Fitting an antibody to a TusA family sulfurtransferase

An arginine stands on a helix at this site, offering a positive charge at the end of a long, flexible side chain. Two tyrosines and a strand bearing glutamates lie nearby. The target is a TusA family sulfurtransferase from a Gammaproteobacteria bacterium, and the binder is an antibody Fv. All structures and binding outcomes here are computed, and none has been measured.

Target sequence: MNPDKNTLDTIGLLCPIPLIRAQDFVRELAPGTKFLLLASDPGVYYDIPAWCRMHGHELVSVEETQSECVIQMWIQTANKA

Starting antibody: VH: EVQLQESGAELVRPGTSVKMSCKAAGYTFTVTFIGWVKQRPGHGLEWIGDILVKHSYTNYNEKFKGKATLTADTSSSTAYMQLSSLTSEDSALYYCARLSIILGDALAYWGQGTLVTVSA VL: DIVMTQSPASLSASVGETVTITCRASENIDKFLTWYQQKQGKSPQLLVYNANNLFEGVPSRFSGSGSGTQFSLKINSLQPEDFGSYYCQHRDYYLSTFGTGTKLEIK

A model of the two together, with the target as the first chain:
Amino acid sequence: MNPDKNTLDTIGLLCPIPLIRAQDFVRELAPGTKFLLLASDPGVYYDIPAWCRMHGHELVSVEETQSECVIQMWIQTANKA
Amino acid sequence: EVQLQESGAELVRPGTSVKMSCKAAGYTFTVTFIGWVKQRPGHGLEWIGDILVKHSYTNYNEKFKGKATLTADTSSSTAYMQLSSLTSEDSALYYCARLSIILGDALAYWGQGTLVTVSA
Amino acid sequence: DIVMTQSPASLSASVGETVTITCRASENIDKFLTWYQQKQGKSPQLLVYNANNLFEGVPSRFSGSGSGTQFSLKINSLQPEDFGSYYCQHRDYYLSTFGTGTKLEIK
């Protein structure tokens, strides 16, 4: 587990802010890097998959906690061609 | 494994409403989006709309706004579709399907369909 | 609204032949295209997502290709179970549109 360095916490932020933060976050990551997006706004279920498809990122997995409604998205950044 | 069970066939009169169900039974690790699709003979597949069950967020095909109403019961992961003001053009097979956001928003798992027949 | 047009609308072929079905989008949809198969009397089934990714359990004789406005589904060495209808679908954000469909019949 690689906490804080590859985790982007957007809990409490409303869309489109989690997407904007994710766009900035991936600028600092090497190609093919996995990171965890934490969110609480269900709008990320729409924004993030579309963003991944547009930029060649892979949405690896999505989970949501039952009691706290924390959305967890594992994303792998695009491999440069 | 995700399985979708749709409610049974409906024979209904014009001008009435019908409500059908789609129960998603599966493992707890992914959020359930349920899409609804209409199929009439000769008309192919038509997207009606989808709902994020746990959060009740809906999107509708503009053609079905006012015709279809999507709802959900979050405690049982069951989605519902109500069709109102029925006409013969609403006679069709109606599918629910689980939309998978990790598979490019594809409808990955489909129910067996609910046949609705609107007859005077 | 984006219009998805499939061609041909109907196609007759023999077991063992290779066929190609096309889907044309009225505007650039990048790779946001999905293919489904519907056998007679059955529910649709996912074949290909994001233009060229084969869904689990789909035979390798199926392949998808294309981007932008022109997409193809190729079926190598047709088997008896491949006859039925094929639909493409585009979804972008909150909107979804199915193609017009292609019926693949046994010659």
């Amino acid at each position: 587990m690689n906490p804080d360095k590859n985790t982007l916490d957007t809990i409490g932020l409303l869309c489109p802010i989690p997407l904007i933060r994710a766009q900035d976050f991936v600028r600092e990551l090497a190609p093919g890097t996995k990171f965890l997006l934490l969110a609480s706004d269900p709008g990320v279920y729409y924004d993030i998959p579309a963003w991944c498809r547009m930029h060649g990122h892979e949405l690896v997995s999505v989970e949501e906690t039952q009691s706290e409604c924390v959305i967890q998205m594992w994303i792998q950044t695009a491999n440069k061609a | 494994e995700v399985q979708l069970q749709e409610s049974g066939a409906e024979l209904v009169r014009p001008g009435t409403s019908v409500k059908m169900s789609c129960k998603a039974a599966g493992y707890t690790f992914t959020v359930t989006f349920i899409g609804w699709v209409k199929q009439r003979p000769g008309h192919g597949l038509e997207w009606i709309g989808d709902i994020l069950v746990k959060h009740s967020y809906t999107n509708y095909n503009e053609k079905f706004k006012g015709k279809a109403t999507l709802t959900a019961d979050t405690s049982s992961s069951t989605a519902y579709m109500q069709l109102s003001s029925l006409t013969s053009e609403d006679s069709a097979l109606y599918y629910c399907a689980r939309l998978s956001i990790i598979l490019g928003d594809a409808l990955a798992y489909w129910g067996q369909g609910t046949l609705v027949t609107v007859s005077a | 609204d984006i219009v998805m047009t499939q061609s041909p609308a109907s196609l007759s072929a023999s077991v063992g032949e290779t066929v190609t079905i096309t889907c044309r989008a009225s505007e650039n949809i990048d790779k946001f295209l999905t293919w489904y198969q519907q056998k007679q009397g059955k529910s649709p089934q996912l074949l290909v997502y994001n233009a060229n990714n084969l869904f689990e359990g789909v035979p390798s004789r199926f392949s998808g290709s294309g981007s932008g406005t022109q997409f193809s589904l190729k079926i190598n060495s047709l088997q008896p179970e491949d006859f039925g209808s094929y639909y493409c679908q585009h979804r972008d954000y909150y909107l979804s549109t199915f193609g017009t469909g292609t019926k693949l019949e046994i010659k």

Numbering runs sequentially along each chain. Antibody residues are marked heavy or light, and unmarked residues are the target's. Each candidate is built on the best design so far.

1. Take phenylalanine in place of heavy Leu52, which rests on Tyr45 from CDR-H2, and arginine in place of heavy Gly104, which grazes Arg53 from CDR-H3. Would adopting this candidate improve predicted binding? Result: no, a large setback. No reliable complex emerges. The ring may crowd Tyr45, or the new positive charge may repel Arg53.

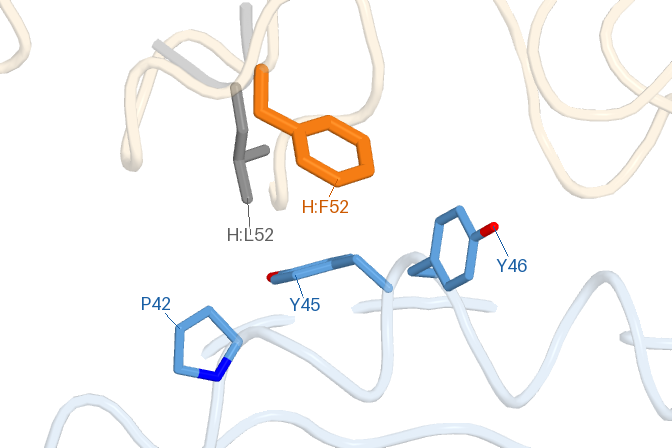
Phenylalanine in place of heavy Leu52 near Tyr45 and Tyr46, with old side chains gray, new ones orange and target residues blue. These views use one predicted model apiece and draw its polar contacts as dashes; the description keeps to bonds found in a majority of the models.

2. Now pair phenylalanine in place of heavy Leu52 with leucine in place of heavy Asn59, which brushes Tyr46. Where does this candidate land in the predictions? Result: far below the starting design, with no trustworthy pose. The shared phenylalanine becomes a suspect, though it is never tested alone.

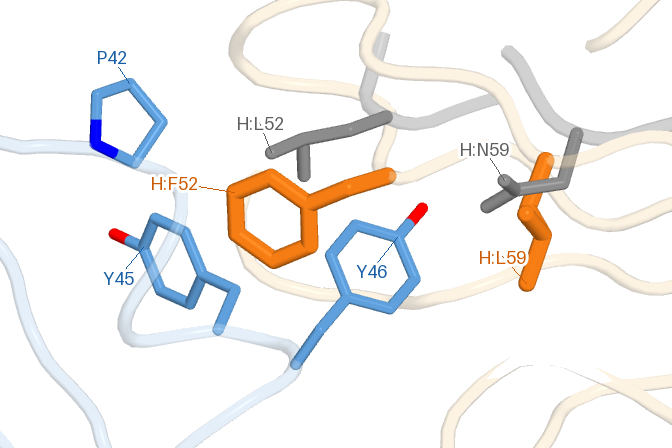
Phenylalanine in place of heavy Leu52 and leucine in place of heavy Asn59, near Tyr45 and Tyr46.

3. Consider leucine in place of heavy Phe33, which contacts Tyr45 and Tyr46, and valine in place of heavy Ile102, which contacts Leu59. Add serine in place of both heavy Asp105, salt-bridged to Arg53, and light Asn50, which leans on it. Would you expect a looser hold? Result: yes, the predicted hold is much looser, and the placement is uncertain. Removing an aromatic ring and a charge pair together probably strips away too much.

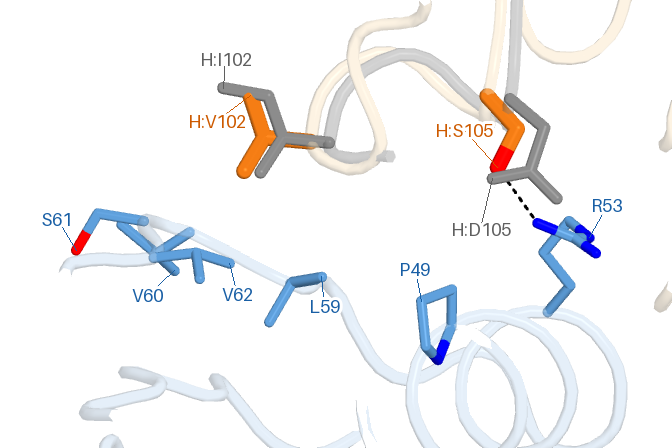
Valine in place of heavy Ile102 and serine in place of heavy Asp105, near Leu59 and Arg53.

4. Try asparagine in place of heavy His55, which touches Pro42 and hydrogen-bonds to Glu64, with glutamine in place of heavy Asp105, the partner of Arg53. Is this a predicted gain, a loss, or neutral? Result: a large loss, without a dependable pose. Amides can hydrogen-bond, but they supply neither a ring to cover proline nor a charge to pair with arginine, and either lack could matter.

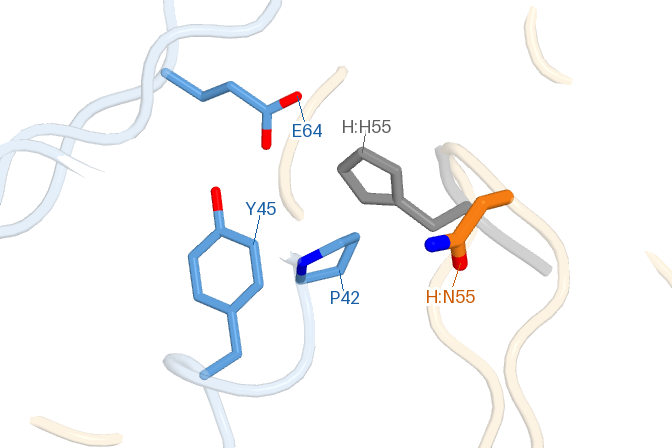
Asparagine in place of heavy His55, near Pro42 and Glu64.

5. Put serine in place of heavy Thr30, which skims Val62 from CDR-H1, and valine in place of heavy Leu52, against Tyr45. Should this count as a gain in predicted binding? Result: yes, and both mutations carry forward. The serine hydrogen-bonds to Glu63 and the Glu64 backbone, while the valine still meets Tyr45. Heavy Asp50 now packs against Tyr46 and hydrogen-bonds to it, and heavy Tyr57 reaches Gly43. Smaller side chains may let these loops settle closer.

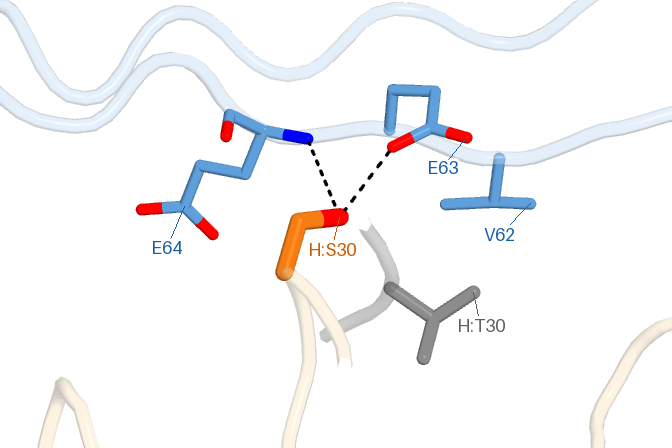
Serine in place of heavy Thr30, near Val62, Glu63 and Glu64.

6. Next comes phenylalanine in place of heavy Ile51, which grazes Tyr46, and arginine in place of heavy Tyr57, which covers Pro42, Gly43 and Tyr46. Add asparagine in place of heavy Asp105, paired with Arg53, and aspartate in place of light Tyr93, against Ala50. Would switching improve predicted binding? Result: no, a severe setback, and no convincing complex forms. Giving up both tyrosine rings and the salt bridge is plausibly costly, but blame cannot be divided.

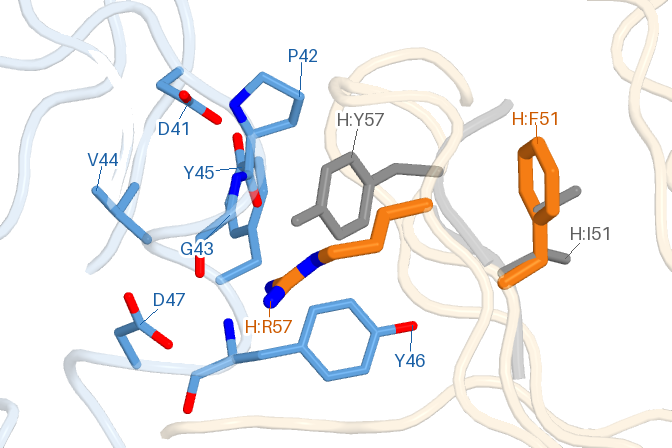
Arginine in place of heavy Tyr57 and phenylalanine in place of heavy Ile51, near Pro42, Gly43 and Tyr46.

7. Restore leucine in place of heavy Val52, against Tyr45, and put threonine in place of heavy Ile101, which contacts Pro49, Leu59 and Val62. Where does the prediction put this candidate? Result: far below the best design so far. The leucine still meets Tyr45, but the threonine keeps only Pro49. Heavy Ser30 and heavy Asp50 lose their hydrogen bonds, though heavy Asn59 gains one to Tyr46. Threonine seems too short and polar for this hydrophobic patch, and the leucine may also undo the closer fit.

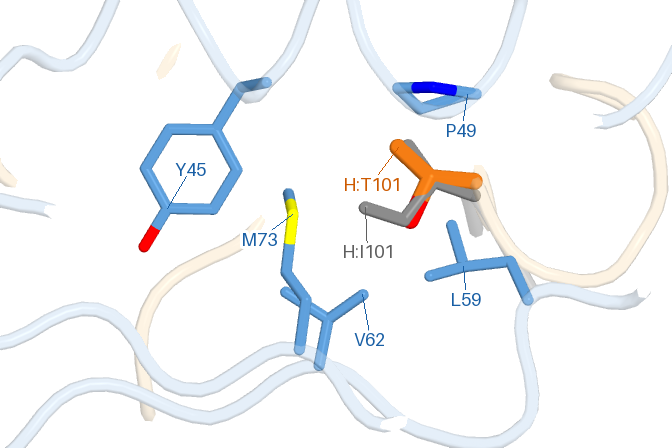
Threonine in place of heavy Ile101, near Pro49, Leu59 and Val62.

8. Take aspartate in place of heavy Ser30, bonded to Glu63 and the Glu64 backbone, and valine in place of heavy Ile102, against Leu59 and Ser61. Would you expect the hold to loosen? Result: no, the predicted hold is about the same, and neither mutation is kept. The valine preserves the packing, while the aspartate merely brushes Val62. The contacts do not explain why losing the hydrogen bonds costs so little.

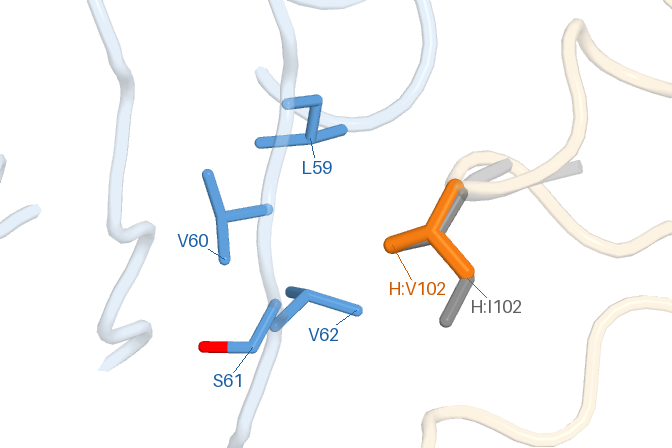
Valine in place of heavy Ile102, near Leu59 and Ser61.

9. Consider aspartate in place of heavy Tyr57, over Pro42, Gly43 and Tyr46, and glutamate in place of light Phe32, which rests on Arg53 from CDR-L1. How would you label the predicted change: gain, loss or neutral? Result: a large loss, with the pose unresolved. Glutamate might seem suited to Arg53, but aspartate probably replaces the tyrosine's broad surface poorly and may repel nearby Asp41.

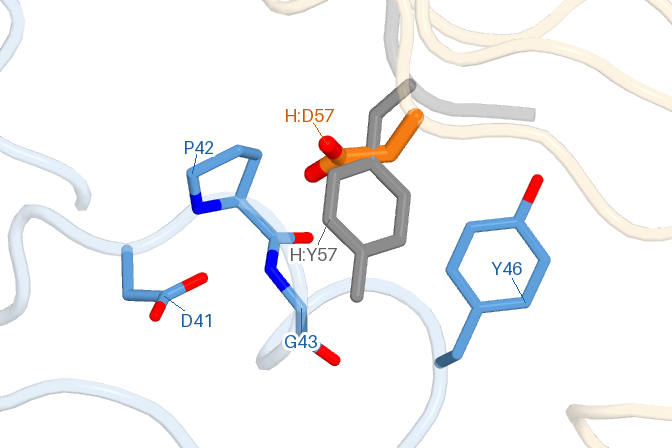
Aspartate in place of heavy Tyr57, near Asp41, Pro42 and Tyr46.

10. Try isoleucine in place of heavy Val31, against Tyr45, and leucine in place of heavy Ile102, against Leu59 and Ser61. Add glutamate in place of heavy Asp105, paired with Arg53, and serine in place of light Asp30, which has no steady contact. Does this candidate gain predicted binding? Result: yes, and all four mutations stay. The isoleucine extends to Val62 and Glu63, the leucine adds Val60, and the glutamate keeps the salt bridge while touching Pro49. The serine has no steady partner. Heavy Ile101 trades Leu59 for Tyr45, and some hydrogen bonds disappear. Greater reach with the same chemistry likely helps.

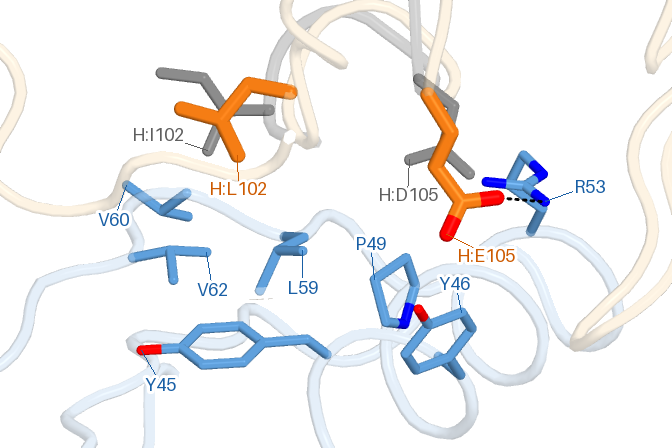
Leucine in place of heavy Ile102 and glutamate in place of heavy Asp105, near Pro49, Arg53, Leu59 and Val60.

11. Return to aspartate in place of heavy Tyr57, over Pro42, Gly43 and Tyr46, with glycine in place of light Asn50, which skims Arg53. Add phenylalanine in place of light Tyr93, against Asp47 and Ala50, and histidine in place of light Tyr94, against Tyr46. Would adopting these improve predicted binding? Result: no, a major setback, leaving no credible pose. The recurring aspartate is a likely contributor, so the light mutations cannot be judged individually.

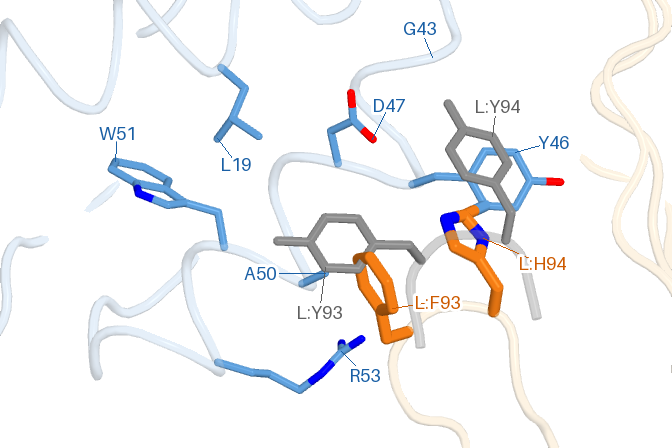
Phenylalanine in place of light Tyr93 and histidine in place of light Tyr94, near Tyr46, Asp47 and Ala50.

12. In CDR-L3, put leucine in place of light Asp92, which grazes Ala50 and Met54, and tryptophan in place of light Tyr93, against Asp47 and Ala50. Where is this candidate predicted to land? Result: above the best design so far, which it replaces. The leucine packs against Ala50 and Met54, and the tryptophan keeps the old contacts while reaching Leu19, Trp51 and Met54. Light Asn50 gains a hydrogen bond to Arg53. Together the mutations probably bury more of this largely hydrophobic helical surface.

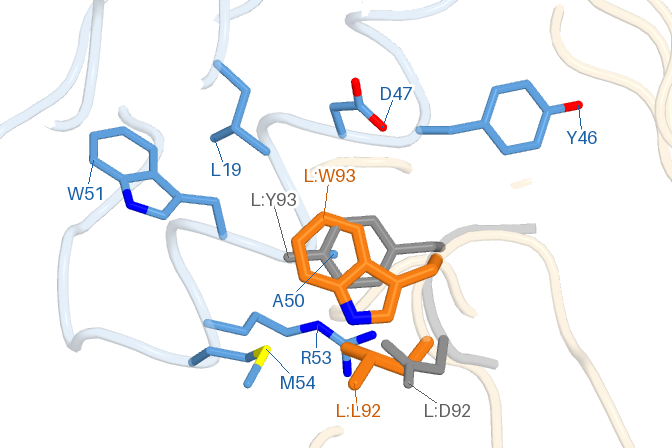
Leucine in place of light Asp92 and tryptophan in place of light Tyr93, near Leu19, Ala50, Trp51 and Met54.

13. Take arginine in place of heavy Tyr57, over Pro42, Gly43 and Tyr46, and tyrosine in place of light Phe32, against Arg53 and Met54. Would you expect a weaker hold? Result: yes, the predicted hold loosens. The arginine forms a salt bridge with Asp41 and keeps Tyr46, but leaves Pro42 and Gly43. The tyrosine hydrogen-bonds to the Arg53 backbone but leaves Met54. The new polar bonds apparently fail to repay the lost packing.

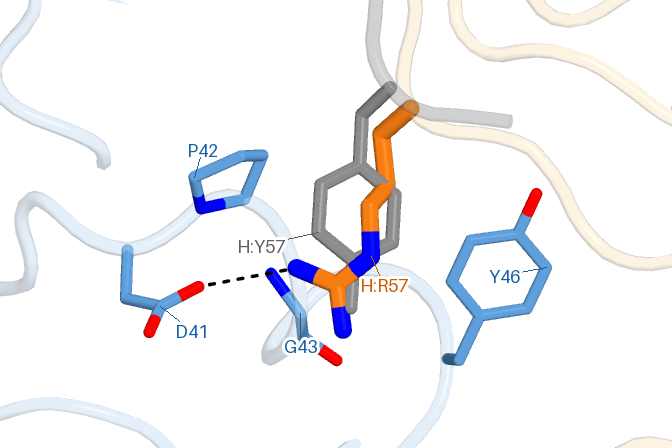
Arginine in place of heavy Tyr57, near Asp41, Pro42, Gly43 and Tyr46.

14. Try asparagine in place of light Lys31, which has no steady contact, and serine in place of light Phe32, against Arg53 and Met54. Is the prediction gain, loss or neutral? Result: gain, and both mutations are retained. The asparagine hydrogen-bonds to Arg53, and the new serine and light Ser30 both nestle against that arginine. Light Trp93 loses Met54, and heavy Ile101 loses Pro49. Removing a positive charge and a bulky ring may give Arg53 a better-fitting polar cradle.

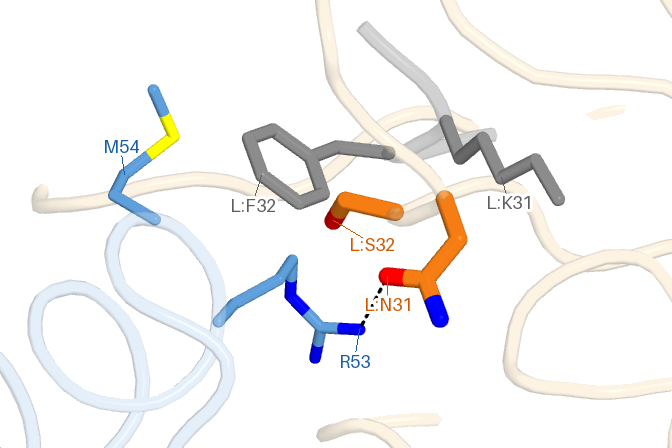
Asparagine in place of light Lys31 and serine in place of light Phe32, near Arg53 and Met54.

15. Consider glycine in place of heavy Ser30, bonded to Glu63, and valine in place of heavy Ile31, against Tyr45, Val62 and Glu63. Add glutamate in place of heavy Asp50, bonded to Tyr46, and threonine in place of heavy Ile101, against Tyr45 and Val62. Is this a gain in predicted binding? Result: no, a large loss, and the model cannot place the antibody reliably. Shortening both isoleucines may leave Tyr45 and Val62 poorly covered, though the other mutations could contribute.

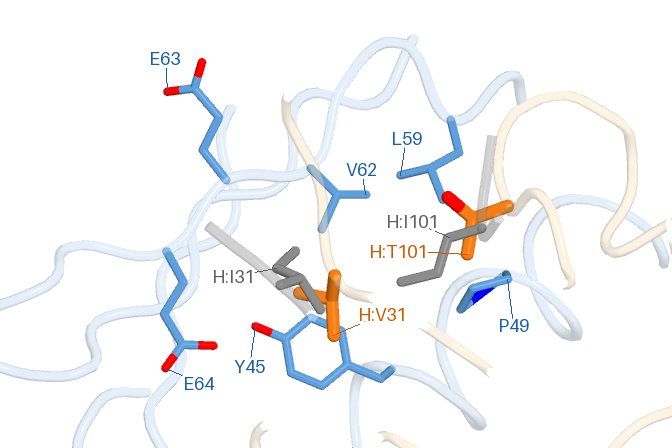
Valine in place of heavy Ile31 and threonine in place of heavy Ile101, near Tyr45 and Val62.

Candidate 14 is the best overall, with a confidently modelled interface and far better predicted binding than the start.

Final antibody: VH: EVQLQESGAELVRPGTSVKMSCKAAGYTFSITFIGWVKQRPGHGLEWIGDIVVKHSYTNYNEKFKGKATLTADTSSSTAYMQLSSLTSEDSALYYCARLSILLGEALAYWGQGTLVTVSA VL: DIVMTQSPASLSASVGETVTITCRASENISNSLTWYQQKQGKSPQLLVYNANNLFEGVPSRFSGSGSGTQFSLKINSLQPEDFGSYYCQHRLWYLSTFGTGTKLEIK

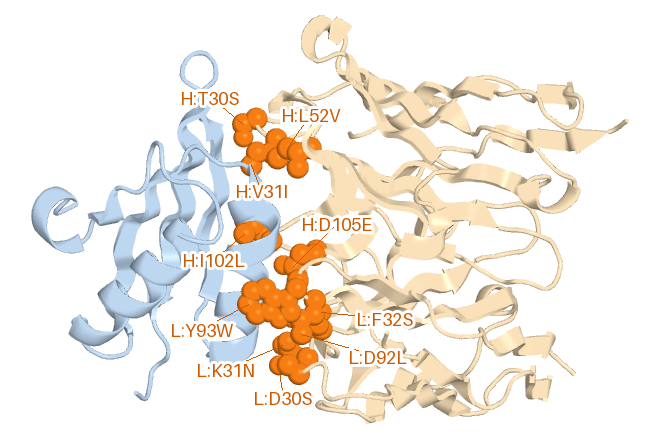
The final complex, with the target pale blue, the antibody pale orange and side chains that differ from the start as orange spheres.

What does this target want? Since mutations always come in groups, each preference is an inference. Around Arg53, the predictions favor an acid at heavy 105, with glutamate in the best design, and small polar residues at light 30 to 32 and light 50. On the neighboring hydrophobic surface, they favor leucine at light 92 and tryptophan at light 93.

Along Tyr45 and the Leu59 to Val62 strand, they favor aliphatic side chains: isoleucine at heavy 31 and 101, leucine at heavy 102 and a compact valine at heavy 52. Tyr46 is held by heavy Phe33, heavy Asp50, light Tyr94 and heavy Tyr57, which also covers Pro42. Heavy Lys54 and heavy His55 supply a salt bridge and a hydrogen bond to Glu64.

The predictions argue against a charge at heavy 57, a neutral residue at heavy 105, phenylalanine at heavy 52 and threonine at heavy 101.